# Side-chain changes in a minibinder against an Actinomycetes cold shock domain-containing protein

The binder covers two kinds of surface on its target, a cold shock domain-containing protein from Actinomycetes (the sequence may be one domain of it). One is a face of strands and loops with exposed aromatic rings among charged side chains. The other is a helical region with a hydrophobic patch and polar edges.

Target sequence: METGKIIRFDPDKGYGFIRPDSGGDDLFVHTNDLSFEKAAARPGAQVRYRAEEGERGAKASSVHLVDHGTGPAEHVVTGAGGEVLGEVTYLTEITEVLLASSAGLTASQILDIRQALLLKARQHGWIAG

Starting minibinder, 69 residues: GPGSGVASEAEAWEEYYRERREAESEPGFRELYQAMLDLVENNPNFAGMTAEDAYDLIYAVWKRLRRRQ

A model of the two together, with the target as the first chain:
């Protein structure tokens, strides 16, 4: 069994994709291979699964939720839909992506990356200052 | 397509690759990727990181930020 994160799941279409924690190609997942309610298959959900070869690429089966509190606090942060993001929100989003990365980043690497990306976001006006 | 459940693995992969091509054509993605490549080239804290690792990281960041639209 391997672990990864759901990066997309469309409950109306009945499929999505998992990004492996260990690296490699993303995996296709069908709703029938979820061992939990498809409403819980949200982007960012941590899962454990069996990797298989599908007809068109990598595929996941026997998918289970990993029960741990990796989600951010439930504060509501405005910034969706083209609004300028707050620096805290931007750094939080980037940090979560980097922590979930399959590249095995160290804490000092994560800090260096997010600083470089913050400078670019300021240059492009994506964040308020 | 007609009828629910006809959406196929092929359609899922077509959408997946289309999104990656769209990201690579965007100036914002390229700027973030350039910043990451600069770290890999100039910062010894990243010795041993591959360009593929850098690309995958930036793609994941870009997708997260884009989907907040």
């Amino acid at each position: 069994m391997e672990t990864g994160k759901i990066i997309r799941f469309d409950p109306d279409k009945g499929y999505g994709f998992i990004r492996p924690d260990s690296g490699g190609d993303d995996l296709f997942v069908h709703t029938n291979d979820l061992s939990f309610e498809k409403a819980a298959a949200r982007p960012g959900a941590q899962v454990r699964y069996r990797a298989e070869e599908g007809e068109r690429g990598a595929k996941a089966s026997s998918v289970h939720l990993v029960d741990h509190g990796t989600g951010p606090a439930e504060h509501v942060v405005t910034g969706a839909g083209g609004e300028v993001l707050g620096e805290v929100t931007y750094l939080t989003e980037i940090t979560e992506v980097l922590l979930a990365s399959s590249a095995g980043l160290t804490a000092s690497q994560i800090l260096d990356i997010r600083q470089a990306l913050l400078l670019k976001a300021r240059q492009h006006g994506w964040i308020a200052g | 397509g007609p009828g629910s459940g006809v959406a196929s693995e092929a359609e899922a992969w077509e959408e997946y690759y289309r999104e990656r091509r769209e990201a690579e054509s965007e100036p914002g993605f390229r700027e973030l990727y350039q910043a990451m490549l600069d770290l890999v080239e100039n910062n010894p804290n990243f010795a041993g990181m591959t360009a593929e690792d850098a690309y995958d990281l930036i793609y994941a960041v870009w997708k997260r930020l884009r989907r907040r639209q």

The binder's first helix lays Ala12, Trp13 and Tyr16 across the aromatic patch formed by target Tyr15, Phe17 and Phe28. Its second and third helices cover the helical region around target Val97, Ile113 and Leu117. All structures here are computed, so read every effect on binding as a prediction, not a measurement. Each trial modifies the best design so far, called the incumbent, and is compared with it.

## Trial 1: Tyr16Phe + Tyr59Phe

Both changes remove a hydroxyl. Binder Tyr16, in helix 1, rests on target Phe17 and hydrogen-bonds to Asp26, while Tyr59, in helix 3, has no consistent partner. Following these changes, the binder is predicted to hold the target about as tightly as the incumbent, so neither is kept.

Phe16 retains the contact with target Phe17 but loses the hydrogen bond, and the pose shifts. That bond appears dispensable while the ring remains.

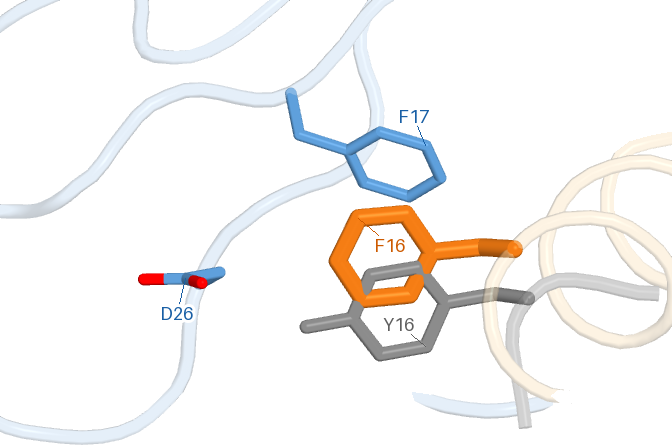
Tyr16Phe is shown with the old side chain in gray, the new one in orange, and target Phe17 and Asp26 in blue. Throughout, dashed lines are the polar contacts of just the one model drawn; some don't hold up in repeat predictions, and the text doesn't count them.

## Trial 2: Glu15Asp + Glu19Gln

In binder helix 1, Glu15 forms salt bridges with target Arg8 and Lys13, and Glu19 also pairs with Arg8. In the mutant, modelled binding is preserved, and the incumbent stays.

The shorter Asp15 only grazes target Lys13 and Tyr15, while neutral Gln19 hydrogen-bonds to Arg8. The salt bridges may be worth little because water competes for these charges.

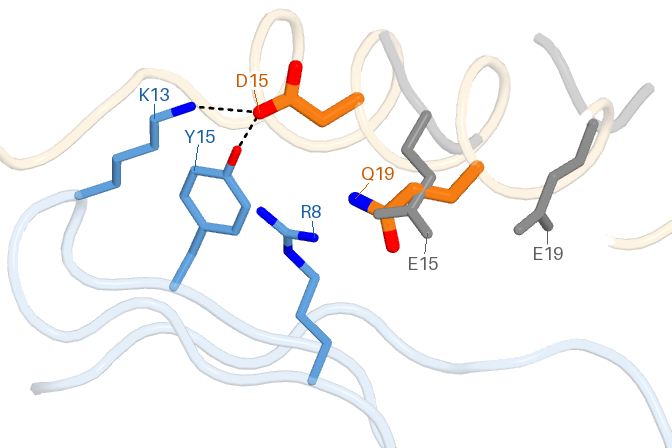
Glu15Asp + Glu19Gln is shown beside target Arg8, Lys13 and Tyr15.

## Trial 3: Glu31Gln + Met49Trp

Binder Glu31, in helix 2, pairs with target Lys120 and leans on His124. Met49, in a binder loop, just reaches target Leu105. Computed binding after these changes is on par with the incumbent's, and both are dropped.

Gln31 trades the salt bridge for a hydrogen bond to target His124 and contact with Trp126. Trp49 settles on target Leu105, while binder Leu57 moves off it to Leu98 and Ile113. Gains and losses may simply cancel.

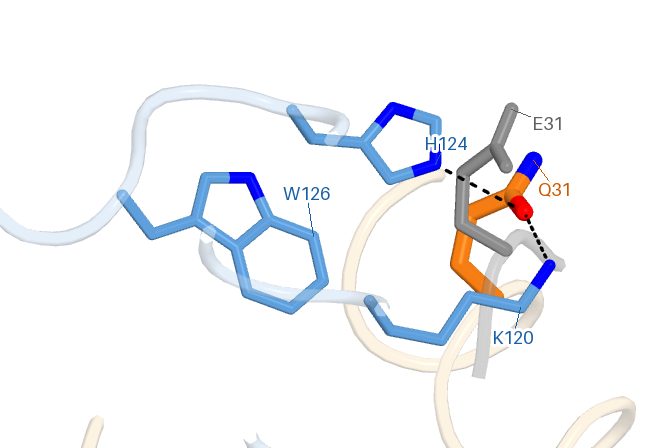
Glu31Gln is shown with target Lys120, His124 and Trp126.

## Trial 4: Met36Leu + Val61Ile

Binder Met36, in helix 2, sits against target Ile113, and Val61, in helix 3, against target Val97 and Leu117. With these changes, the binder is expected to bind as tightly as the incumbent, which remains in place.

Leu36 keeps the same partner, while Ile61 holds target Val97 and exchanges Leu117 for Ile94. Both sites seem to tolerate a similar hydrophobic side chain.

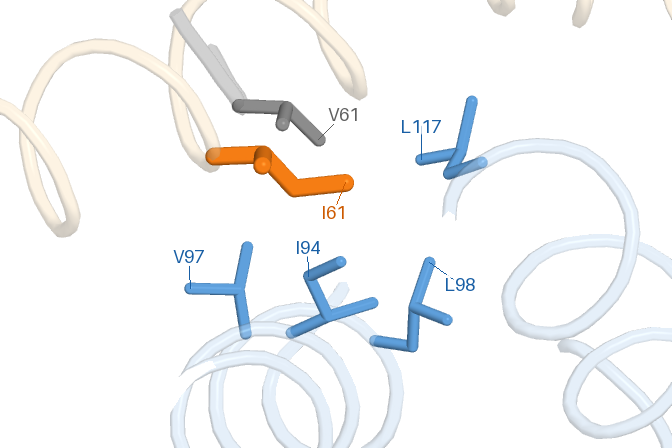
Val61Ile is shown among target Ile94, Val97, Leu98 and Leu117.

## Trial 5: Gly28Met

Binder Gly28, in helix 2, has no side chain and makes only glancing contact with target Trp126. In the mutant, predicted binding is enhanced, and Gly28Met enters the incumbent.

Met28 lies against target Trp126, which binder Glu31 now contacts too. Farther off, binder Glu14 gains a salt bridge to target Arg56. Methionine's flexible, sulfur-containing chain suits an aromatic face, so covering the indole ring is the likely benefit. Replacing glycine may also steady the helix.

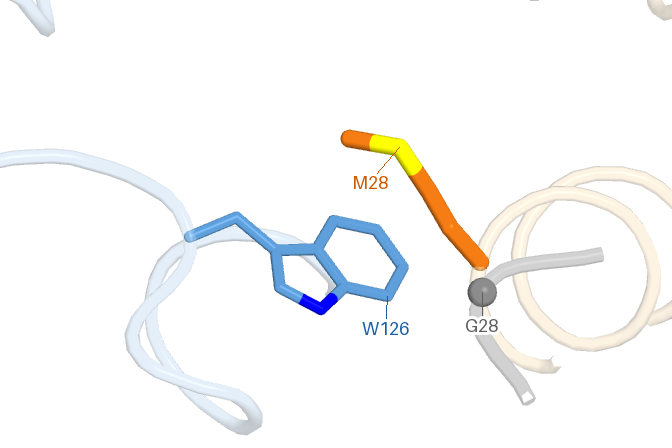
Gly28Met is shown next to target Trp126.

## Trial 6: Gly5Glu + Met28Gly

Binder Gly5, in helix 1, has no lasting target contact, while Met28 covers target Trp126. Modelled binding after these changes is worse than the incumbent's, so they are discarded.

Gly28 gives up most of the tryptophan contact. Glu5 reaches target His30 but puts its negative charge near target Asp33. Losing methionine could explain the result by itself, though repulsion may contribute.

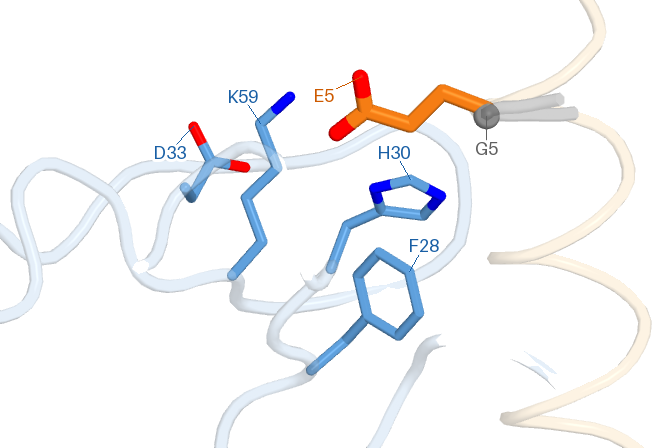
Gly5Glu is shown with target Phe28, His30, Asp33 and Lys59, the old binder overlaid on the new pose.

## Trial 7: Glu11Asp + Arg68Lys

Binder Glu11, in helix 1, has no regular partner. Arg68, at the end of helix 3, pairs with target Glu93 in the starting model but only brushes Thr89 in the incumbent. Following the changes, the binder is predicted to bind about equally well, and neither is retained.

Asp11 stays free of the target. Lys68 contacts target Val77, Leu85 and Glu93 and hydrogen-bonds to the Val77 backbone. The cost of fixing a flexible, charged chain in place may offset these additions.

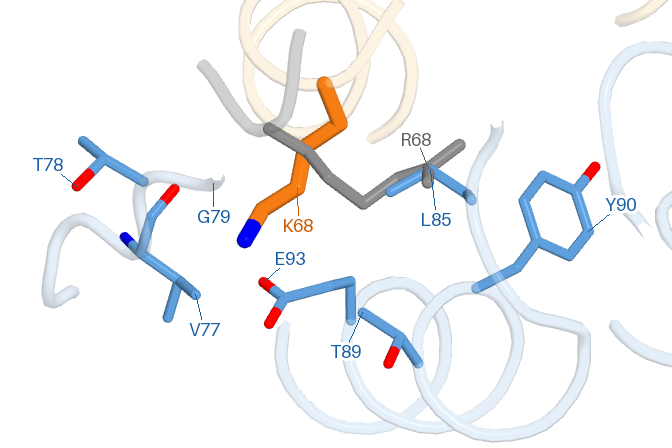
Arg68Lys is shown with target residues including Val77, Leu85, Thr89 and Glu93.

## Trial 8: Glu19Ala + Met28Gly

In the incumbent, binder Glu19 only skims target Arg8, and Met28 rests on target Trp126. The mutant's computed binding is diminished, so the incumbent stands.

Ala19 is likewise marginal to the interface, and Gly28 leaves the tryptophan largely uncovered. Salt bridges from binder Glu15 to target Lys13 and binder Asp56 to target Arg19 also disappear. The missing methionine is the likelier cause, although this pair does not isolate it.

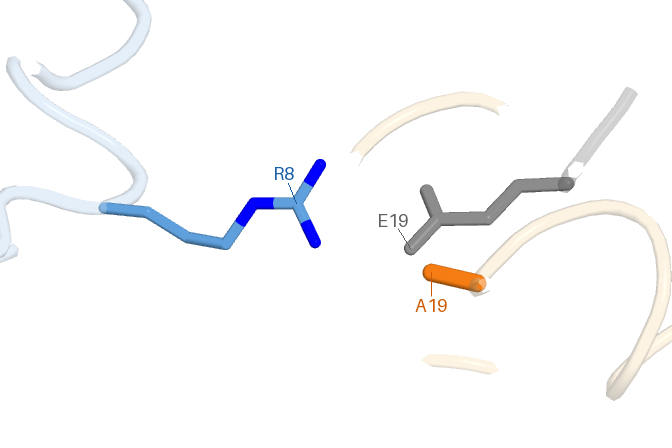
Glu19Ala is shown beside target Arg8.

## Trial 9: Met28Gly + Ala60Pro

Binder Met28 lies on target Trp126, while Ala60, in helix 3, scarcely reaches target Val97. Predicted binding after these changes is weaker than the incumbent's, and neither carries forward.

Pro60 fits against target Val97, but Gly28 again loses the tryptophan packing. Proline can strain a helix, yet the return to glycine is reason enough for the decline, so proline's own effect is unclear.

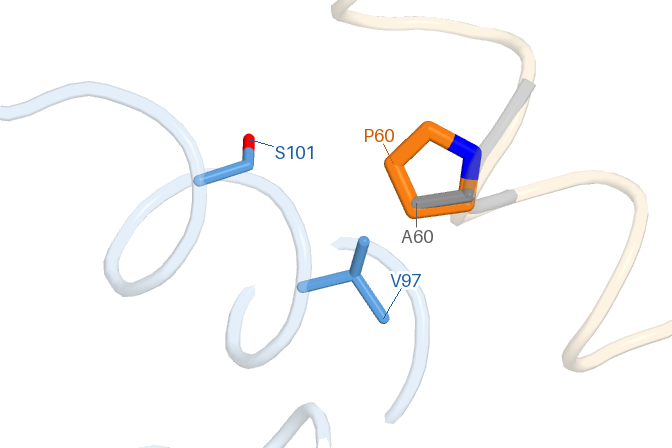
Ala60Pro is shown with target Val97 and Ser101.

## Trial 10: Glu9Asp + Ala12Arg

In binder helix 1, Glu9 touches target Phe28 and hydrogen-bonds to the Glu55 backbone. Binder Ala12 nestles against target Tyr15 and Phe28. With both replaced, the binder is expected to bind about as tightly as the incumbent, which is retained.

Neither new residue finds a stable partner, the pose shifts, and binder Trp13 loses target Phe17. The contacts do not explain why so much loss is tolerated.

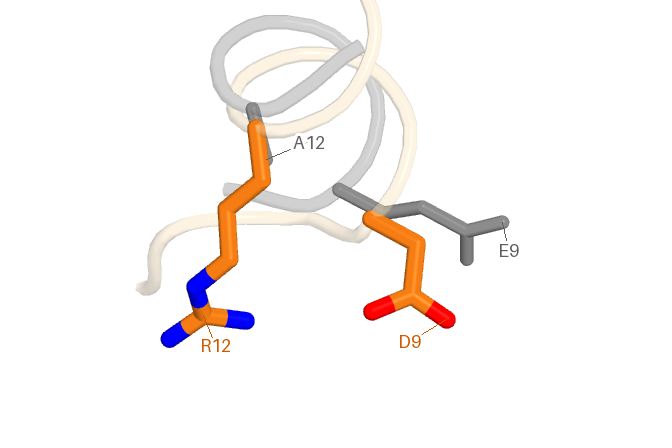
Glu9Asp + Ala12Arg is shown with the old binder overlaid on the new pose and no target residue near enough to draw.

## Trial 11: Glu15Met + Glu19Tyr

Binder Glu15 now pairs with target Lys13 and hydrogen-bonds to target Tyr15, while binder Glu19 grazes target Arg8. Modelled binding is preserved in this mutant, leaving the incumbent unchanged.

Met15 leans on target Tyr15, and Tyr19 makes no persistent contact. The pose moves, again separating binder Trp13 from target Phe17. Together with the previous trial, this suggests some latitude in how helix 1 sits.

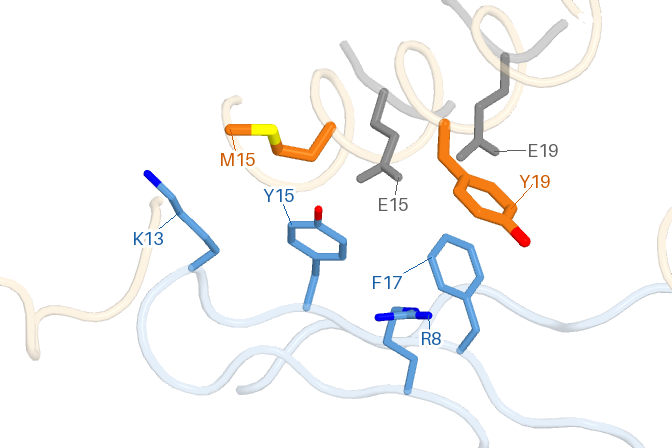
Glu15Met + Glu19Tyr is shown with target Arg8, Lys13, Tyr15 and Phe17.

## Trial 12: Leu57Ile + Arg68Leu

In binder helix 3, Leu57 contacts target Leu105, and Arg68 brushes target Thr89. Computed binding after these changes is better than the incumbent's, and both are carried forward.

Ile57 keeps target Leu105 and adds Ala103, while Leu68 settles against target Leu85 and Glu93. Binder Val61 also picks up target Ile94. Better nonpolar packing along the helix probably outweighs the new approach of binder Lys63 to the like-charged target Arg8. Neither change can be credited alone.

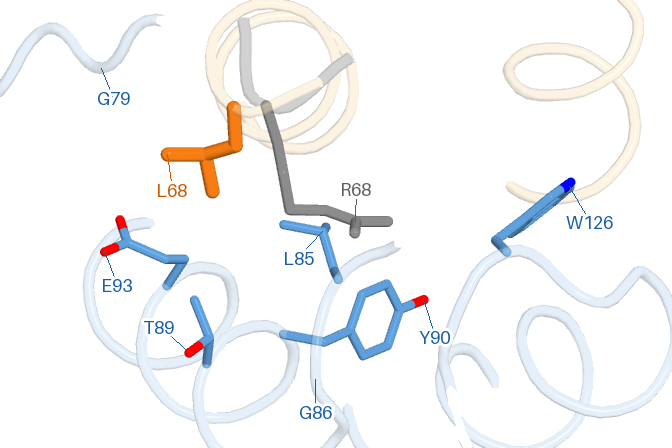
Arg68Leu is shown with target residues including Leu85, Thr89, Tyr90 and Glu93.

## Trial 13: Ala60Pro

Binder Ala60 still hardly meets target Val97, and this time Met28 stays in place. Following the change, the binder is predicted to match the incumbent, so alanine remains.

Pro60 contacts target Val97 and Ser101, and binder Val61 switches from target Leu117 to Leu98. The added packing may be balanced by proline's inability to donate a helical backbone hydrogen bond.

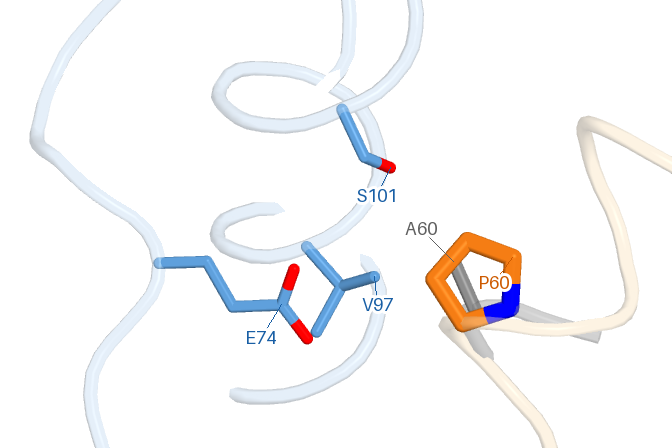
Ala60Pro is shown near target Glu74, Val97 and Ser101.

## Trial 14: Leu65Phe

Binder Leu65, in helix 3, fits against target Tyr90 and Ile94. In the mutant, predicted binding is diminished, and leucine is kept.

Phe65 retains those partners and adds target Leu85, so the contacts alone do not explain the decline. A broad, rigid ring may fit this space less comfortably than leucine does.

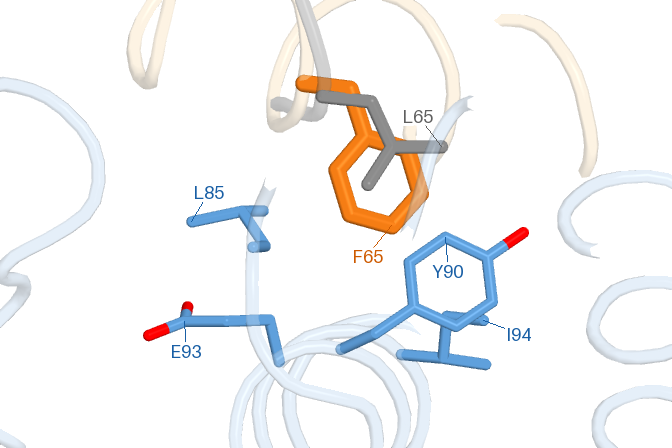
Leu65Phe is shown among target Leu85, Tyr90, Glu93 and Ile94.

## Trial 15: Glu26Asp + Ala60Pro

Binder Glu26, in the loop before helix 2, has no sustained target contact, and Ala60 lightly touches target Val97. Modelled binding after these changes is better than the incumbent's, so both are adopted.

Binder Asp26 also stays off the target. Pro60 rests on target Val97, and binder Val61 again trades target Leu117 for Leu98. Since Ala60Pro alone is neutral on the same incumbent, Asp26 appears to matter, either itself or together with proline. The contacts do not show how, though an effect on loop shape is possible.

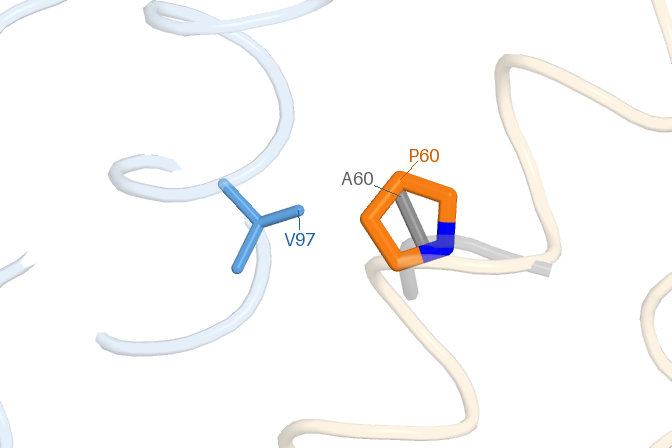
Ala60Pro is shown against target Val97.

## Trial 16: Ala10Gln + Leu65Tyr

Binder Ala10, in helix 1, lies against target Arg56, and Leu65 against target Tyr90 and Ile94. With these changes, the binder is expected to bind less tightly, and the incumbent holds.

Gln10 only grazes target Arg56. Tyr65 keeps target Tyr90, reaches Leu85 and Trp126, and hydrogen-bonds to the Trp126 backbone, but loses Ile94. A poor aromatic fit would agree with Leu65Phe, although Gln10 may share the blame.

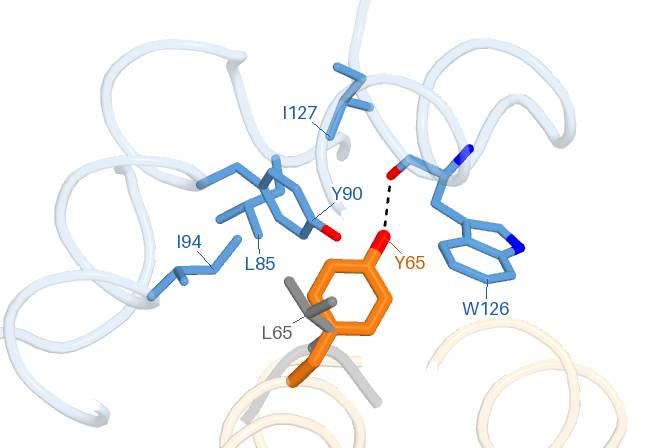
Leu65Tyr is shown with target Leu85, Tyr90, Ile94, Trp126 and Ile127.

## The best design

The overall best carries Glu26Asp + Gly28Met + Leu57Ile + Ala60Pro + Arg68Leu. Its predicted binding is far better than the starting design's, and its interface is modelled with confidence.

Final sequence: GPGSGVASEAEAWEEYYRERREAESDPMFRELYQAMLDLVENNPNFAGMTAEDAYDIIYPVWKRLRRLQ

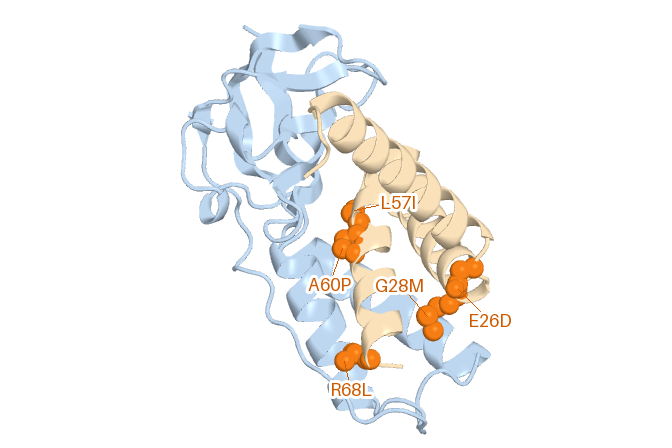
The whole final complex is shown with the target in pale blue, the binder in pale orange, and side chains that differ from the start as orange spheres.

## What this target wants from a binder

The predictions favor well-fitted hydrophobic coverage of the target's helical region. The clearest case is methionine at binder position 28, against target Trp126. In binder helix 3, Ile57 and Leu68 are favored as a pair, flanking aliphatic Val61 and Leu65, which cover target Tyr90, Ile94, Val97 and Leu98. Binder Asp26 and Pro60 are also favored together, for less obvious reasons.

Several positions carry the modelled interface without being varied here. Binder Trp13 covers target Phe17 and Phe28, and binder Leu32, Leu39, Phe46 and Ile58 cover the patch around target Ile113 and Leu117. At the polar edges, binder Asn43 and Asn45 hydrogen-bond to target Asp112, and binder Arg64 pairs with target Glu93 and Glu96.

The predictions argue against glycine at binder position 28 and an aromatic ring at 65, and they show little return from reworking the charges along helix 1. Choose side chains for their fit to the nonpolar surface, since extra contacts alone do not reliably improve predicted binding.